Target, a nucleic acid binding OB-fold tRNA/helicase-type protein from Desulfurococcales (possibly one domain of it): MSSKKVLFEGVIVGFESPPGYSDPALFIQGSINNETASFYLLIPREKHNEYMRLGVGQMISGRGVIVSTEPLIIKLIGDEE

Starting binder, an antibody Fv with heavy chain (H:) and light chain (L:): VH: QVQLVQSGAEVKKPGSSVKVSCKASGGTFRVSNISWVRQAPGQGLEWMGWIIPILGITNYAQKFQGRVIITADESSNTAYMELNSLKSEDTAVYYCAKRNSIYIDSDIDYEDEQTLIWGQGTMVTVSS VL: DIVLTQTPLSLPVSLGDQASISCRSSQSLLDSDGNSYFHWYLQKPGQSPKLLIYKVSNRDSGVPDRFSGSGSGTDFTLKISRVEAEDLGVYFCSQTRFDPSITFGAGTKLELK

The two are predicted to dock like this:
Amino acid sequence: MSSKKVLFEGVIVGFESPPGYSDPALFIQGSINNETASFYLLIPREKHNEYMRLGVGQMISGRGVIVSTEPLIIKLIGDEE
Amino acid sequence: QVQLVQSGAEVKKPGSSVKVSCKASGGTFRVSNISWVRQAPGQGLEWMGWIIPILGITNYAQKFQGRVIITADESSNTAYMELNSLKSEDTAVYYCAKRNSIYIDSDIDYEDEQTLIWGQGTMVTVSS
Amino acid sequence: DIVLTQTPLSLPVSLGDQASISCRSSQSLLDSDGNSYFHWYLQKPGQSPKLLIYKVSNRDSGVPDRFSGSGSGTDFTLKISRVEAEDLGVYFCSQTRFDPSITFGAGTKLELK
Repeated sequence: MSSKKVLFEGVIVGFESPPGYSDPALFIQGSINNETASFYLLIPREKHNEYMRLGVGQMISGRGVIVSTEPLIIKLIGDEE
Repeated sequence: QVQLVQSGAEVKKPGSSVKVSCKASGGTFRVSNISWVRQAPGQGLEWMGWIIPILGITNYAQKFQGRVIITADESSNTAYMELNSLKSEDTAVYYCAKRNSIYIDSDIDYEDEQTLIWGQGTMVTVSS
Repeated sequence: DIVLTQTPLSLPVSLGDQASISCRSSQSLLDSDGNSYFHWYLQKPGQSPKLLIYKVSNRDSGVPDRFSGSGSGTDFTLKISRVEAEDLGVYFCSQTRFDPSITFGAGTKLELK
């Protein structure tokens, strides 16, 4: 298994959860390690309302880990992870 | 640093069209939200619309719906704004502007400066 | 849509005066995160707008202490404690809270008497 840690950048296009997940996620169109991708971004439950307010069209960037490839699901991480 | 460089000034006749370009350098173009804003002489700033190139999606202010076409060319990192059926009231400086991206992190709250990076502006004069 | 209403539209001053410019939003700009995504720009003739104050009260880099922003919800104020010649120009308020649009006020021209 290659490294799961990635850098992402993209635009929020929706707020739907991926199949099999009960928590909401952001749906992003953008790039992962500079390669074009569409993916779900899992956010911490305690930050759910804060991130839901960003809205469709907001550009974001950050670090994450790949937790699934079909569908492509990235989990948001902090700088220490 | 991200820079937005616009095409030069244009003089147009009523009823014609103008297409202004906005080239981005020093950053990622595809995942940008590029807005077009105009300013008539002595007047305020008026938002015209935006494009998000990676989505191929545009949104136009109601005032300009049907007259404005905003496009992007990813190969040249350039956004375009075309305004049709020009009238003397369309005489203005046309700006492109890019909104900064928000860095997010699971452990800390994001800092959102909500600042714009502006192009230098393009004067379009519509006169008979 | 959000409407930003600036007052006054023209503000004649003498150098050294205190100046105060108001901007009112048709809807609250207070987000649940406690921030208001409301900004002030200064535009001098022949130039693009330059950021002055972001998120109500934060001065952009290089902006002098004589500029201060305040307000919350729907009512916002920019103050200049002692107007200098370089401060003359048109001041715009702006909001970026309601994606995808950006809203601007009509502008306040700060000019010599």

Residues with a prefix belong to the binder, and those without belong to the target. Numbering is sequential along each chain. All structures and outcomes here are computed, not measured, so any predicted effect on binding may be wrong.

The site combines a strand surface (F8 to V13, G57 to R63), a helix (K47 to L54) and the loop at I77 to D79. It is greasy at F8, V11, M59, I60 and L76, acidic at E9, E50 and D79, and basic at K47 and R53. In the starting model, CDR-H3 does most of the work. H:I102, H:I104 and H:S106 pair backbone to backbone with M59, S61 and I77, while H:D109 forms a salt bridge with K47. H:V31 and H:L55 cover the strands, and the light chain mainly meets R53.

## Candidate 1: H:Y103V, H:S106G

Both mutations are in CDR-H3. H:Y103 packs against S61 and G62 and hydrogen-bonds to D79. H:S106 packs against P44, L76 and I77, and its side chain hydrogen-bonds to the backbone of G78.

Relative to the running best, H:Y103V with H:S106G probably binds far worse. The parent stays. The model gives no reliable placement for either new residue. One likely factor is that glycine has no side chain to replace the serine's hydrogen bond.

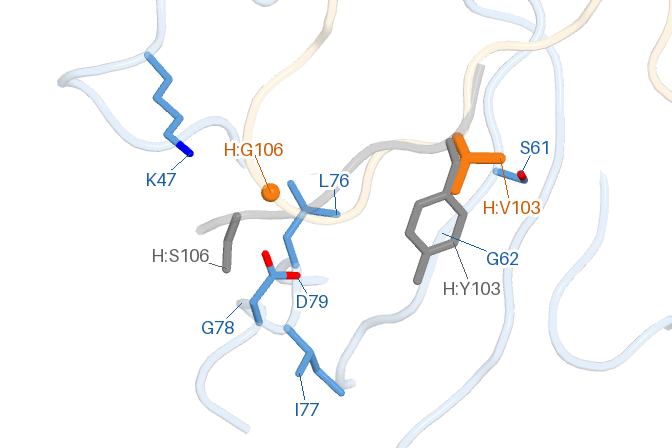
H:S106G and H:Y103V near K47, S61, G62, L76, I77, G78 and D79 (old side chains gray, new ones orange, target residues blue). Only one of the repeated predictions is pictured each time, with dashes for its possible hydrogen bonds; a bond that most other predictions lack is treated as absent in the text.

## Candidate 2: H:N33W, H:D105Y, H:D109Y

H:N33, in CDR-H1, packs against M59. In CDR-H3, H:D105 hydrogen-bonds to the backbone of D79 but also places its negative charge near that residue's own. H:D109 pairs with K47, with E50 close by.

H:N33W, H:D105Y and H:D109Y on the binder: predicted binding is far down vs. the running best, and the parent stays. None of the three can be placed with confidence. Tyrosine carries no charge to pair with K47, which may contribute, but the three effects are not separated.

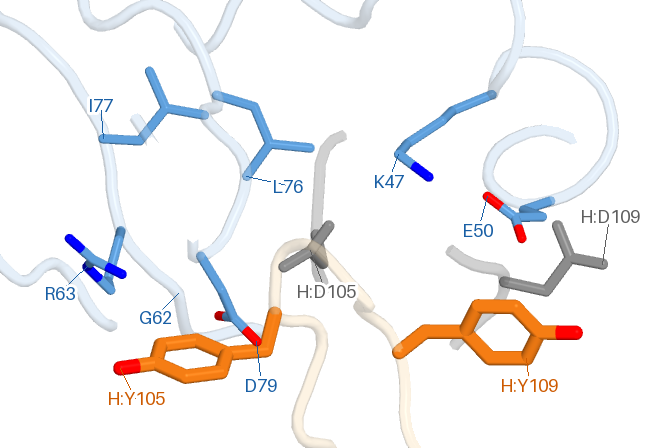
H:D105Y and H:D109Y near K47, E50, G62, R63, L76, I77 and D79.

## Candidate 3: H:S101V, H:I102V, H:Y103F, H:S106D

All four mutations are in CDR-H3. H:S101 packs against M59, and H:I102 against Q58. H:Y103 and H:S106 have the contacts described under candidate 1.

With these four mutations, the predicted affinity of the binder for the target falls a long way. The parent stays, and the loop's new contacts cannot be read from the model. Aspartate at 106 probably sits poorly because it brings a negative charge close to acidic D79.

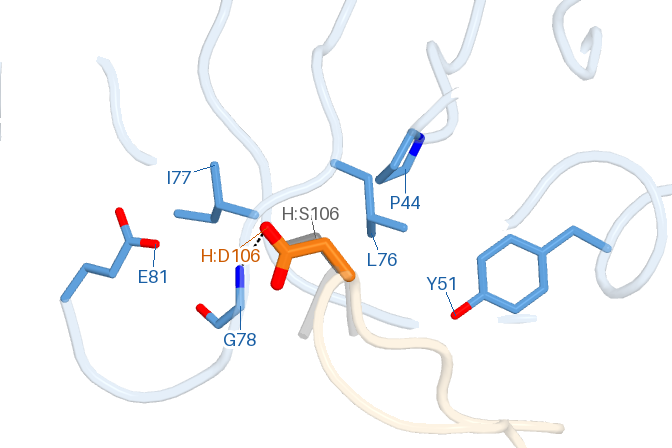
H:S106D near P44, Y51, L76, I77, G78 and E81.

## Candidate 4: H:I52F, L:D99A

H:I52, in CDR-H2, only grazes V11 and G57. L:D99, in CDR-L3, makes slight contact with Q58.

Due to H:I52F and L:D99A, the predicted interaction is essentially undisturbed, and the parent stays. H:F52 now packs properly against V11 and G57, while L:A99 has no lasting contact. The contacts alone do not explain why the added packing brings no gain.

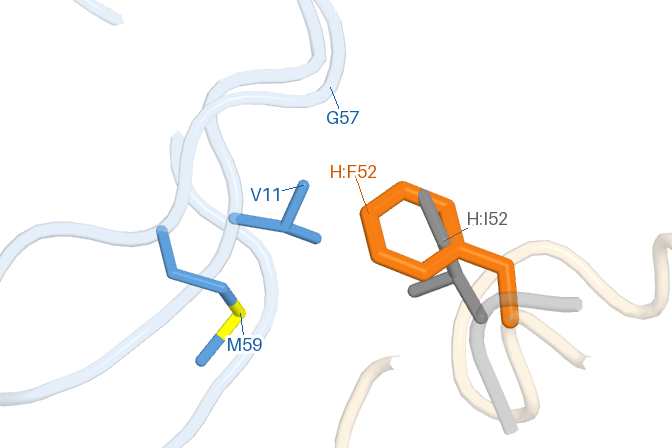
H:I52F near V11, G57 and M59.

## Candidate 5: H:I102Y, H:Y110M

H:I102 packs against Q58 and shares backbone hydrogen bonds with M59 and S61. H:Y110, further along CDR-H3, packs against E50, Y51 and L54 on the helix.

H:I102Y with H:Y110M is expected to weaken binding, and the parent stays. Neither new side chain has a dependable position. Methionine gives up the aromatic ring at 110, a plausible part of the loss.

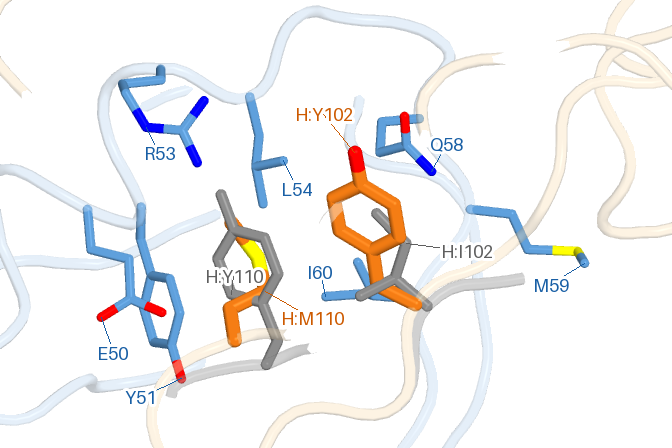
H:I102Y and H:Y110M near E50, Y51, R53, L54, Q58, M59 and I60.

## Candidate 6: H:I102N, H:S106D, L:D99S

H:I102 and H:S106 hold the strand and the I77 to G78 loop as before, and L:D99 is still at the margin near Q58.

Relative to the running best, H:I102N, H:S106D and L:D99S together probably bind far worse. The parent stays, and the model does not settle on a pose for the changed residues. The added negative charge at 106 is again a reasonable suspect, though this candidate does not isolate it.

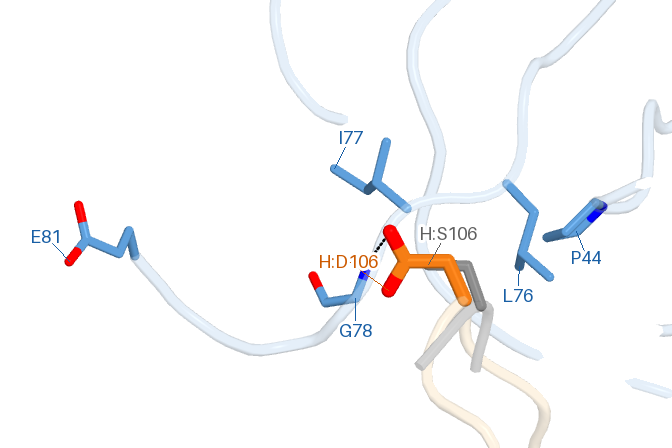
H:S106D near P44, L76, I77, G78 and E81.

## Candidate 7: H:Y103L, H:Y110F, L:D99Y

The parent's H:Y103 has its hydrogen bond to D79 and its packing on S61 and G62. H:Y110 lies on E50, Y51 and L54, and L:D99 touches Q58 lightly.

H:Y103L, H:Y110F and L:D99Y on the binder: predicted binding is about flat vs. the running best, so the parent stays. H:L103 only skims S61 and G62, H:F110 keeps all three helix contacts, and L:Y99 gains packing on V56 and G57. Phenylalanine probably serves at 110 because it keeps the aromatic ring.

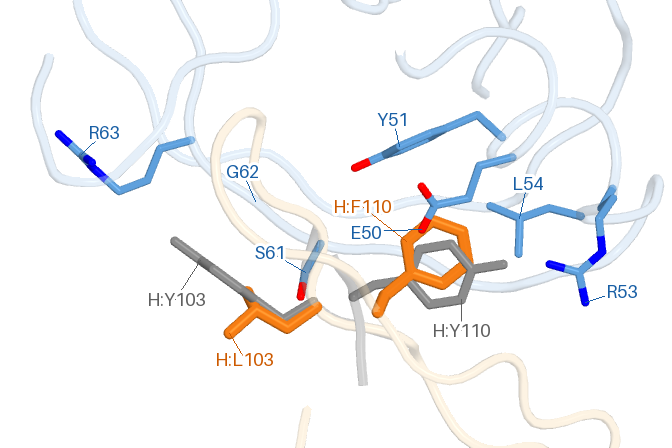
H:Y110F and H:Y103L near E50, Y51, R53, L54, S61, G62 and R63.

## Candidate 8: H:D107Y, H:D109Y

H:D107 places its negative charge near E81. H:D109 has a salt bridge with K47 but also lies near E50.

With H:D107Y and H:D109Y, the predicted affinity of the binder for the target falls. The parent stays, and neither tyrosine has a trustworthy position. Losing the charge that pairs with K47 probably costs more than relieving the repulsion near E81 and E50 returns.

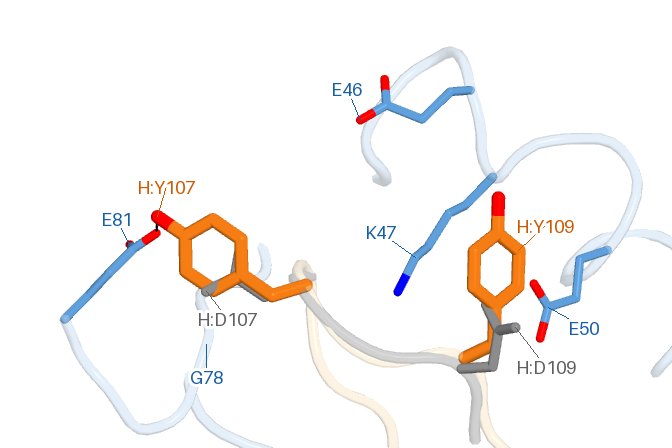
H:D107Y and H:D109Y near E46, K47, E50, G78 and E81.

## Candidate 9: H:V31R, L:P100G

H:V31, in CDR-H1, packs against E9, G10 and G30. L:P100, in CDR-L3, has no steady contact with the target.

Due to H:V31R and L:P100G, the predicted interaction is strongly reinforced, and both mutations carry forward into the new parent. H:R31 forms a salt bridge with E9 and packs against M59, while L:G100 just reaches V56. Elsewhere, H:N33 gains a hydrogen bond to the backbone of G57 and H:W50 packs against G57. Arginine's positive charge suits acidic E9, a likely reason for the gain, although the glycine's share is unknown.

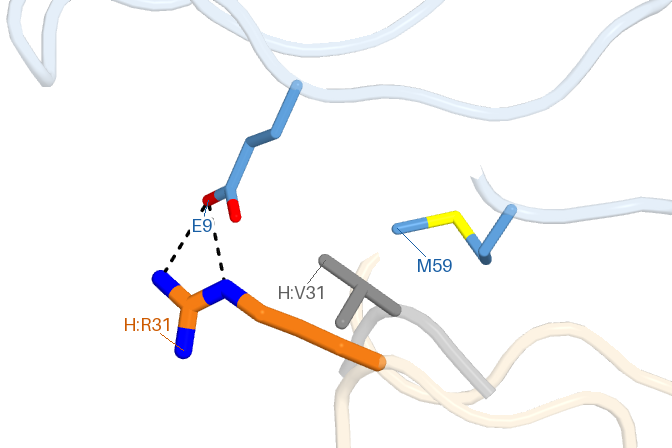
H:V31R near E9 and M59, with the old binder laid onto the new pose.

## Candidate 10: H:W50M, H:Y103S, L:F98M

H:W50, in CDR-H2, packs against G57. H:Y103 now packs against D79 as well as S61 and G62, and keeps its hydrogen bond to D79. L:F98, in CDR-L3, packs against M52 and pairs backbone to backbone with V56.

H:W50M, H:Y103S and L:F98M are expected to weaken binding greatly. The parent stays, and no new contact can be assigned with confidence. Serine is much smaller than tyrosine and probably gives up packing at 103, but any of the three could carry the loss.

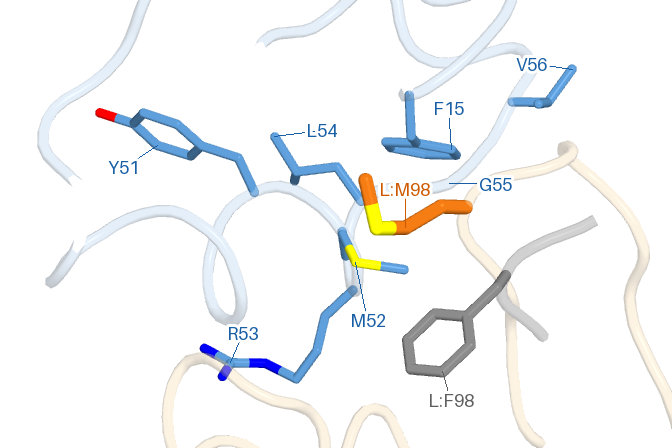
L:F98M near F15, Y51, M52, R53, L54, G55 and V56, with the variant laid onto the earlier design's pose.

## Candidate 11: H:I57H, H:I104W, H:D109H, L:F98T

H:I57, in CDR-H2, packs against Q29. H:I104 sits among F8, Y51, I60 and L76, H:D109 pairs with K47, and L:F98 covers M52.

Relative to the running best, this four-mutation candidate probably binds far worse. The parent stays, and all four replacements lack a settled pose. Tryptophan is far larger than isoleucine and may not fit the greasy pocket at 104, but the other changes may matter too.

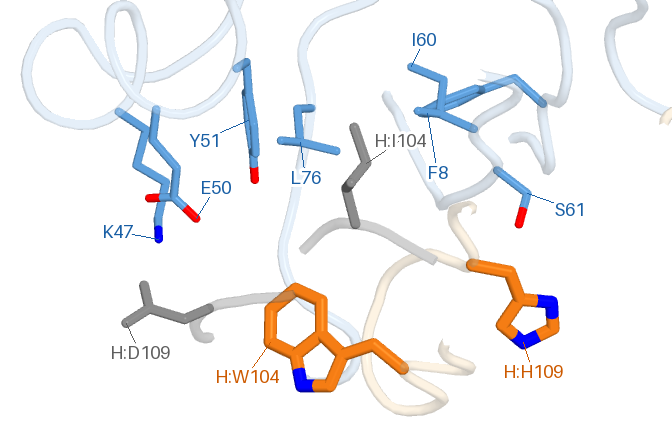
H:I104W and H:D109H near F8, K47, E50, Y51, I60, S61 and L76, with the variant laid onto the earlier design's pose.

## Candidate 12: H:S101Q, H:D105T, L:Y37W

H:S101 packs against M59 and hydrogen-bonds to its backbone. H:D105 hydrogen-bonds to the backbone of D79 despite the like charges, and its own backbone bonds to Y51. L:Y37, in CDR-L1, packs against R53.

H:S101Q, H:D105T and L:Y37W on the binder: predicted binding is up vs. the running best. All three carry forward into the new parent. H:Q101 hydrogen-bonds to E9 and to the backbone of I60, and packs against M59 and I60. H:T105 keeps only the backbone bond to Y51, and L:W37 moves to M52 and G55. Glutamine is longer than serine and still polar, which probably lets it reach E9.

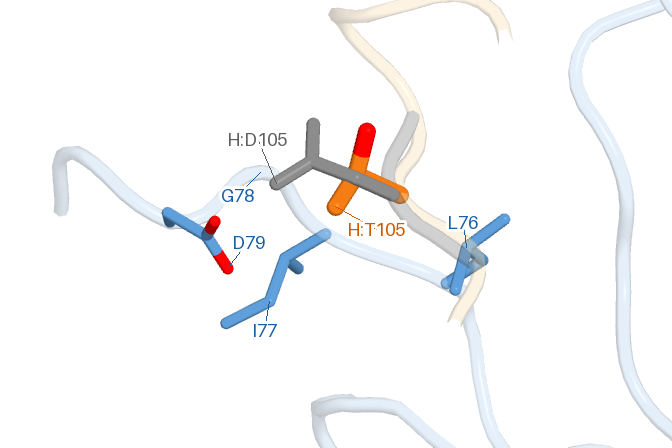
H:D105T near L76, I77, G78 and D79.

## Candidate 13: H:I52A, H:I54M, H:Y110W, H:E113A

In CDR-H2, H:I52 packs against V11 and M59, while H:I54 barely meets E9 and M59. In CDR-H3, H:Y110 packs against E50, Y51 and L54 and hydrogen-bonds to the backbone of E50. H:E113 has no steady contact.

With these four mutations, the predicted affinity of the binder for the target rises, and all four join the parent. H:A52 keeps V11, H:M54 packs against V11, G30 and M59, and H:A113 lightly touches L54. H:W110 hydrogen-bonds to E50 and packs against E50, R53 and L54. H:D107 also gains a salt bridge with K47. Tryptophan's larger aromatic surface is a likely contributor, but not an isolated one.

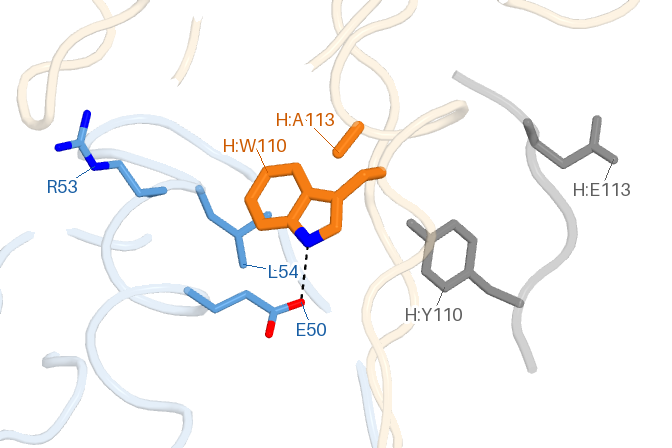
H:Y110W and H:E113A near E50, R53 and L54, with the old binder laid onto the new pose.

## Candidate 14: H:W110D, L:D31Y

H:W110 now has the hydrogen bond to E50 and the packing on E50, R53 and L54. L:D31, in CDR-L1, lightly touches N49 and R53.

Due to H:W110D and L:D31Y, the predicted interaction is severely undermined, and the parent stays. H:D110 packs against Y51 with its charge near E50, and L:Y31 packs against R53. L:S32 loses a hydrogen bond to N49. The likely reason is that aspartate gives up the aromatic surface and sets negative against negative at E50.

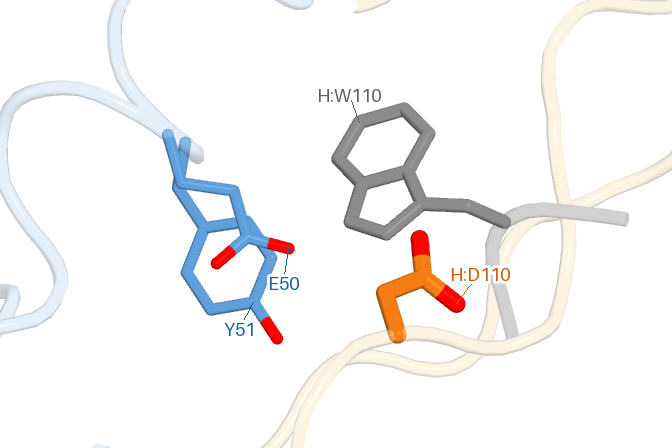
H:W110D near E50 and Y51, with the old binder laid onto the new pose.

## Candidate 15: H:L55I, L:F98L

H:L55, in CDR-H2, packs against V11 and Q29. L:F98 packs against M52 and R53 and keeps its backbone pairing with V56.

H:L55I with L:F98L is expected to improve binding, and both mutations carry forward into the new parent. H:I55 holds the same two residues. L:L98 keeps its earlier contacts and adds F15. That extra greasy contact may help, but the pair is not separated.

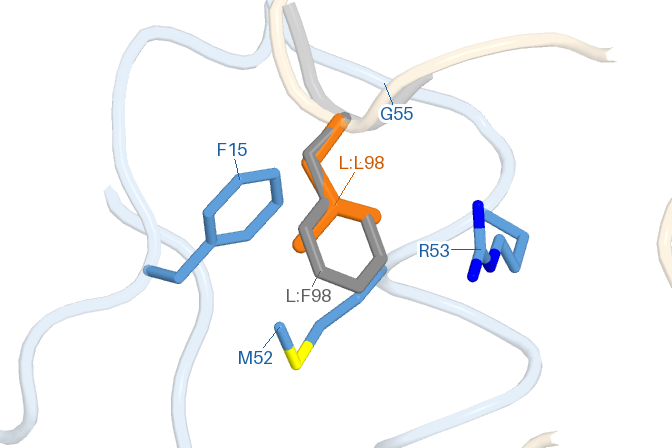
L:F98L near F15, M52, R53 and G55.

## Candidate 16: H:R99Q, H:I104Y

H:R99 packs against Q58. H:I104 fills the space among F8, Y51, I60 and L76, and its backbone bonds to Y51 and S61.

Relative to the running best, H:R99Q with H:I104Y probably binds far worse. The parent stays, and neither new residue is placed reliably. Tyrosine, like tryptophan before it, is bulkier than isoleucine and polar at its tip, so it may not suit this greasy spot.

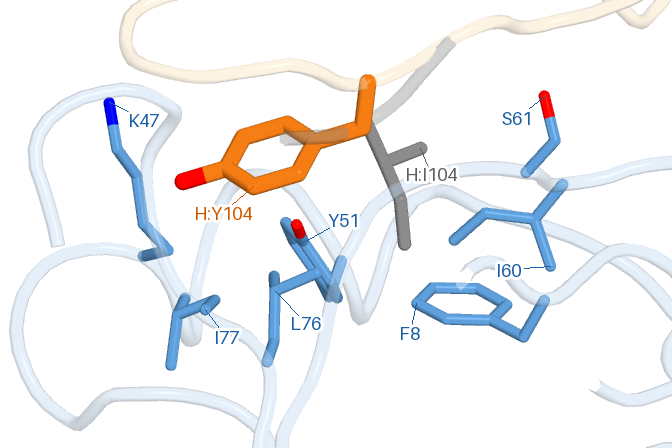
H:I104Y near F8, K47, Y51, I60, S61, L76 and I77.

## Final design

The best design is the parent left by candidate 15. It carries H:V31R, H:I52A, H:I54M, H:L55I, H:S101Q, H:D105T, H:Y110W, H:E113A, L:Y37W, L:F98L and L:P100G, and is predicted to bind far better than the starting antibody.

Final binder, heavy then light chain: VH: QVQLVQSGAEVKKPGSSVKVSCKASGGTFRRSNISWVRQAPGQGLEWMGWIAPMIGITNYAQKFQGRVIITADESSNTAYMELNSLKSEDTAVYYCAKRNQIYITSDIDWEDAQTLIWGQGTMVTVSS VL: DIVLTQTPLSLPVSLGDQASISCRSSQSLLDSDGNSWFHWYLQKPGQSPKLLIYKVSNRDSGVPDRFSGSGSGTDFTLKISRVEAEDLGVYFCSQTRLDGSITFGAGTKLELK

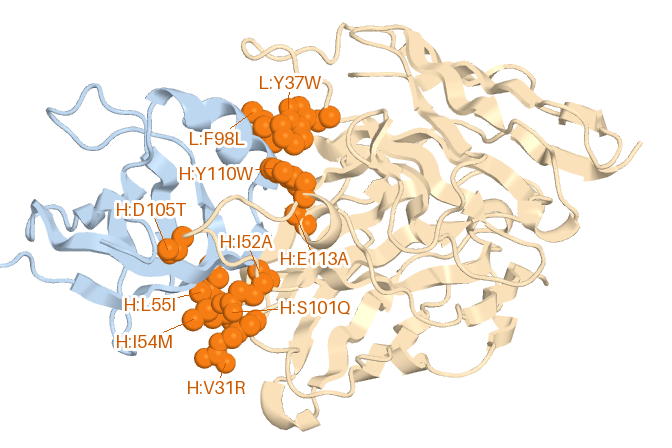
The whole final complex, with the target pale blue, the binder pale orange and the side chains that differ from the start as orange spheres.

## What this target wants from a binder

The predictions favor a positive charge at H:31 and a long polar side chain at H:101, both meeting E9. At H:110 they favor an aromatic ring against the helix: tryptophan appears in a gain and phenylalanine holds level, while methionine and aspartate appear only in losses.

H:I104 is best left as a compact greasy residue among F8, Y51, I60 and L76, since both larger aromatics come with large losses. H:I102 and H:S106 also look worth keeping, as every candidate that changes them does worse, though always alongside other mutations. Near K47, an acid remains sensible. H:D109 starts in that role and H:D107 has it at the end, and replacing H:D109 never helps.

Some positions are more forgiving. H:103 tolerates leucine in one level candidate, but valine, phenylalanine and serine all appear in large losses. At H:105, threonine does well where tyrosine does not. At L:98, leucine fits, while methionine and threonine come with losses. L:D99 seems to matter little, since alanine and tyrosine there leave predicted binding level.

The main things to avoid are new negative charge near E50 or D79, bulk at H:104 and the loss of the ring at H:110. Most mutations were tried in groups, so these are leads to test one at a time.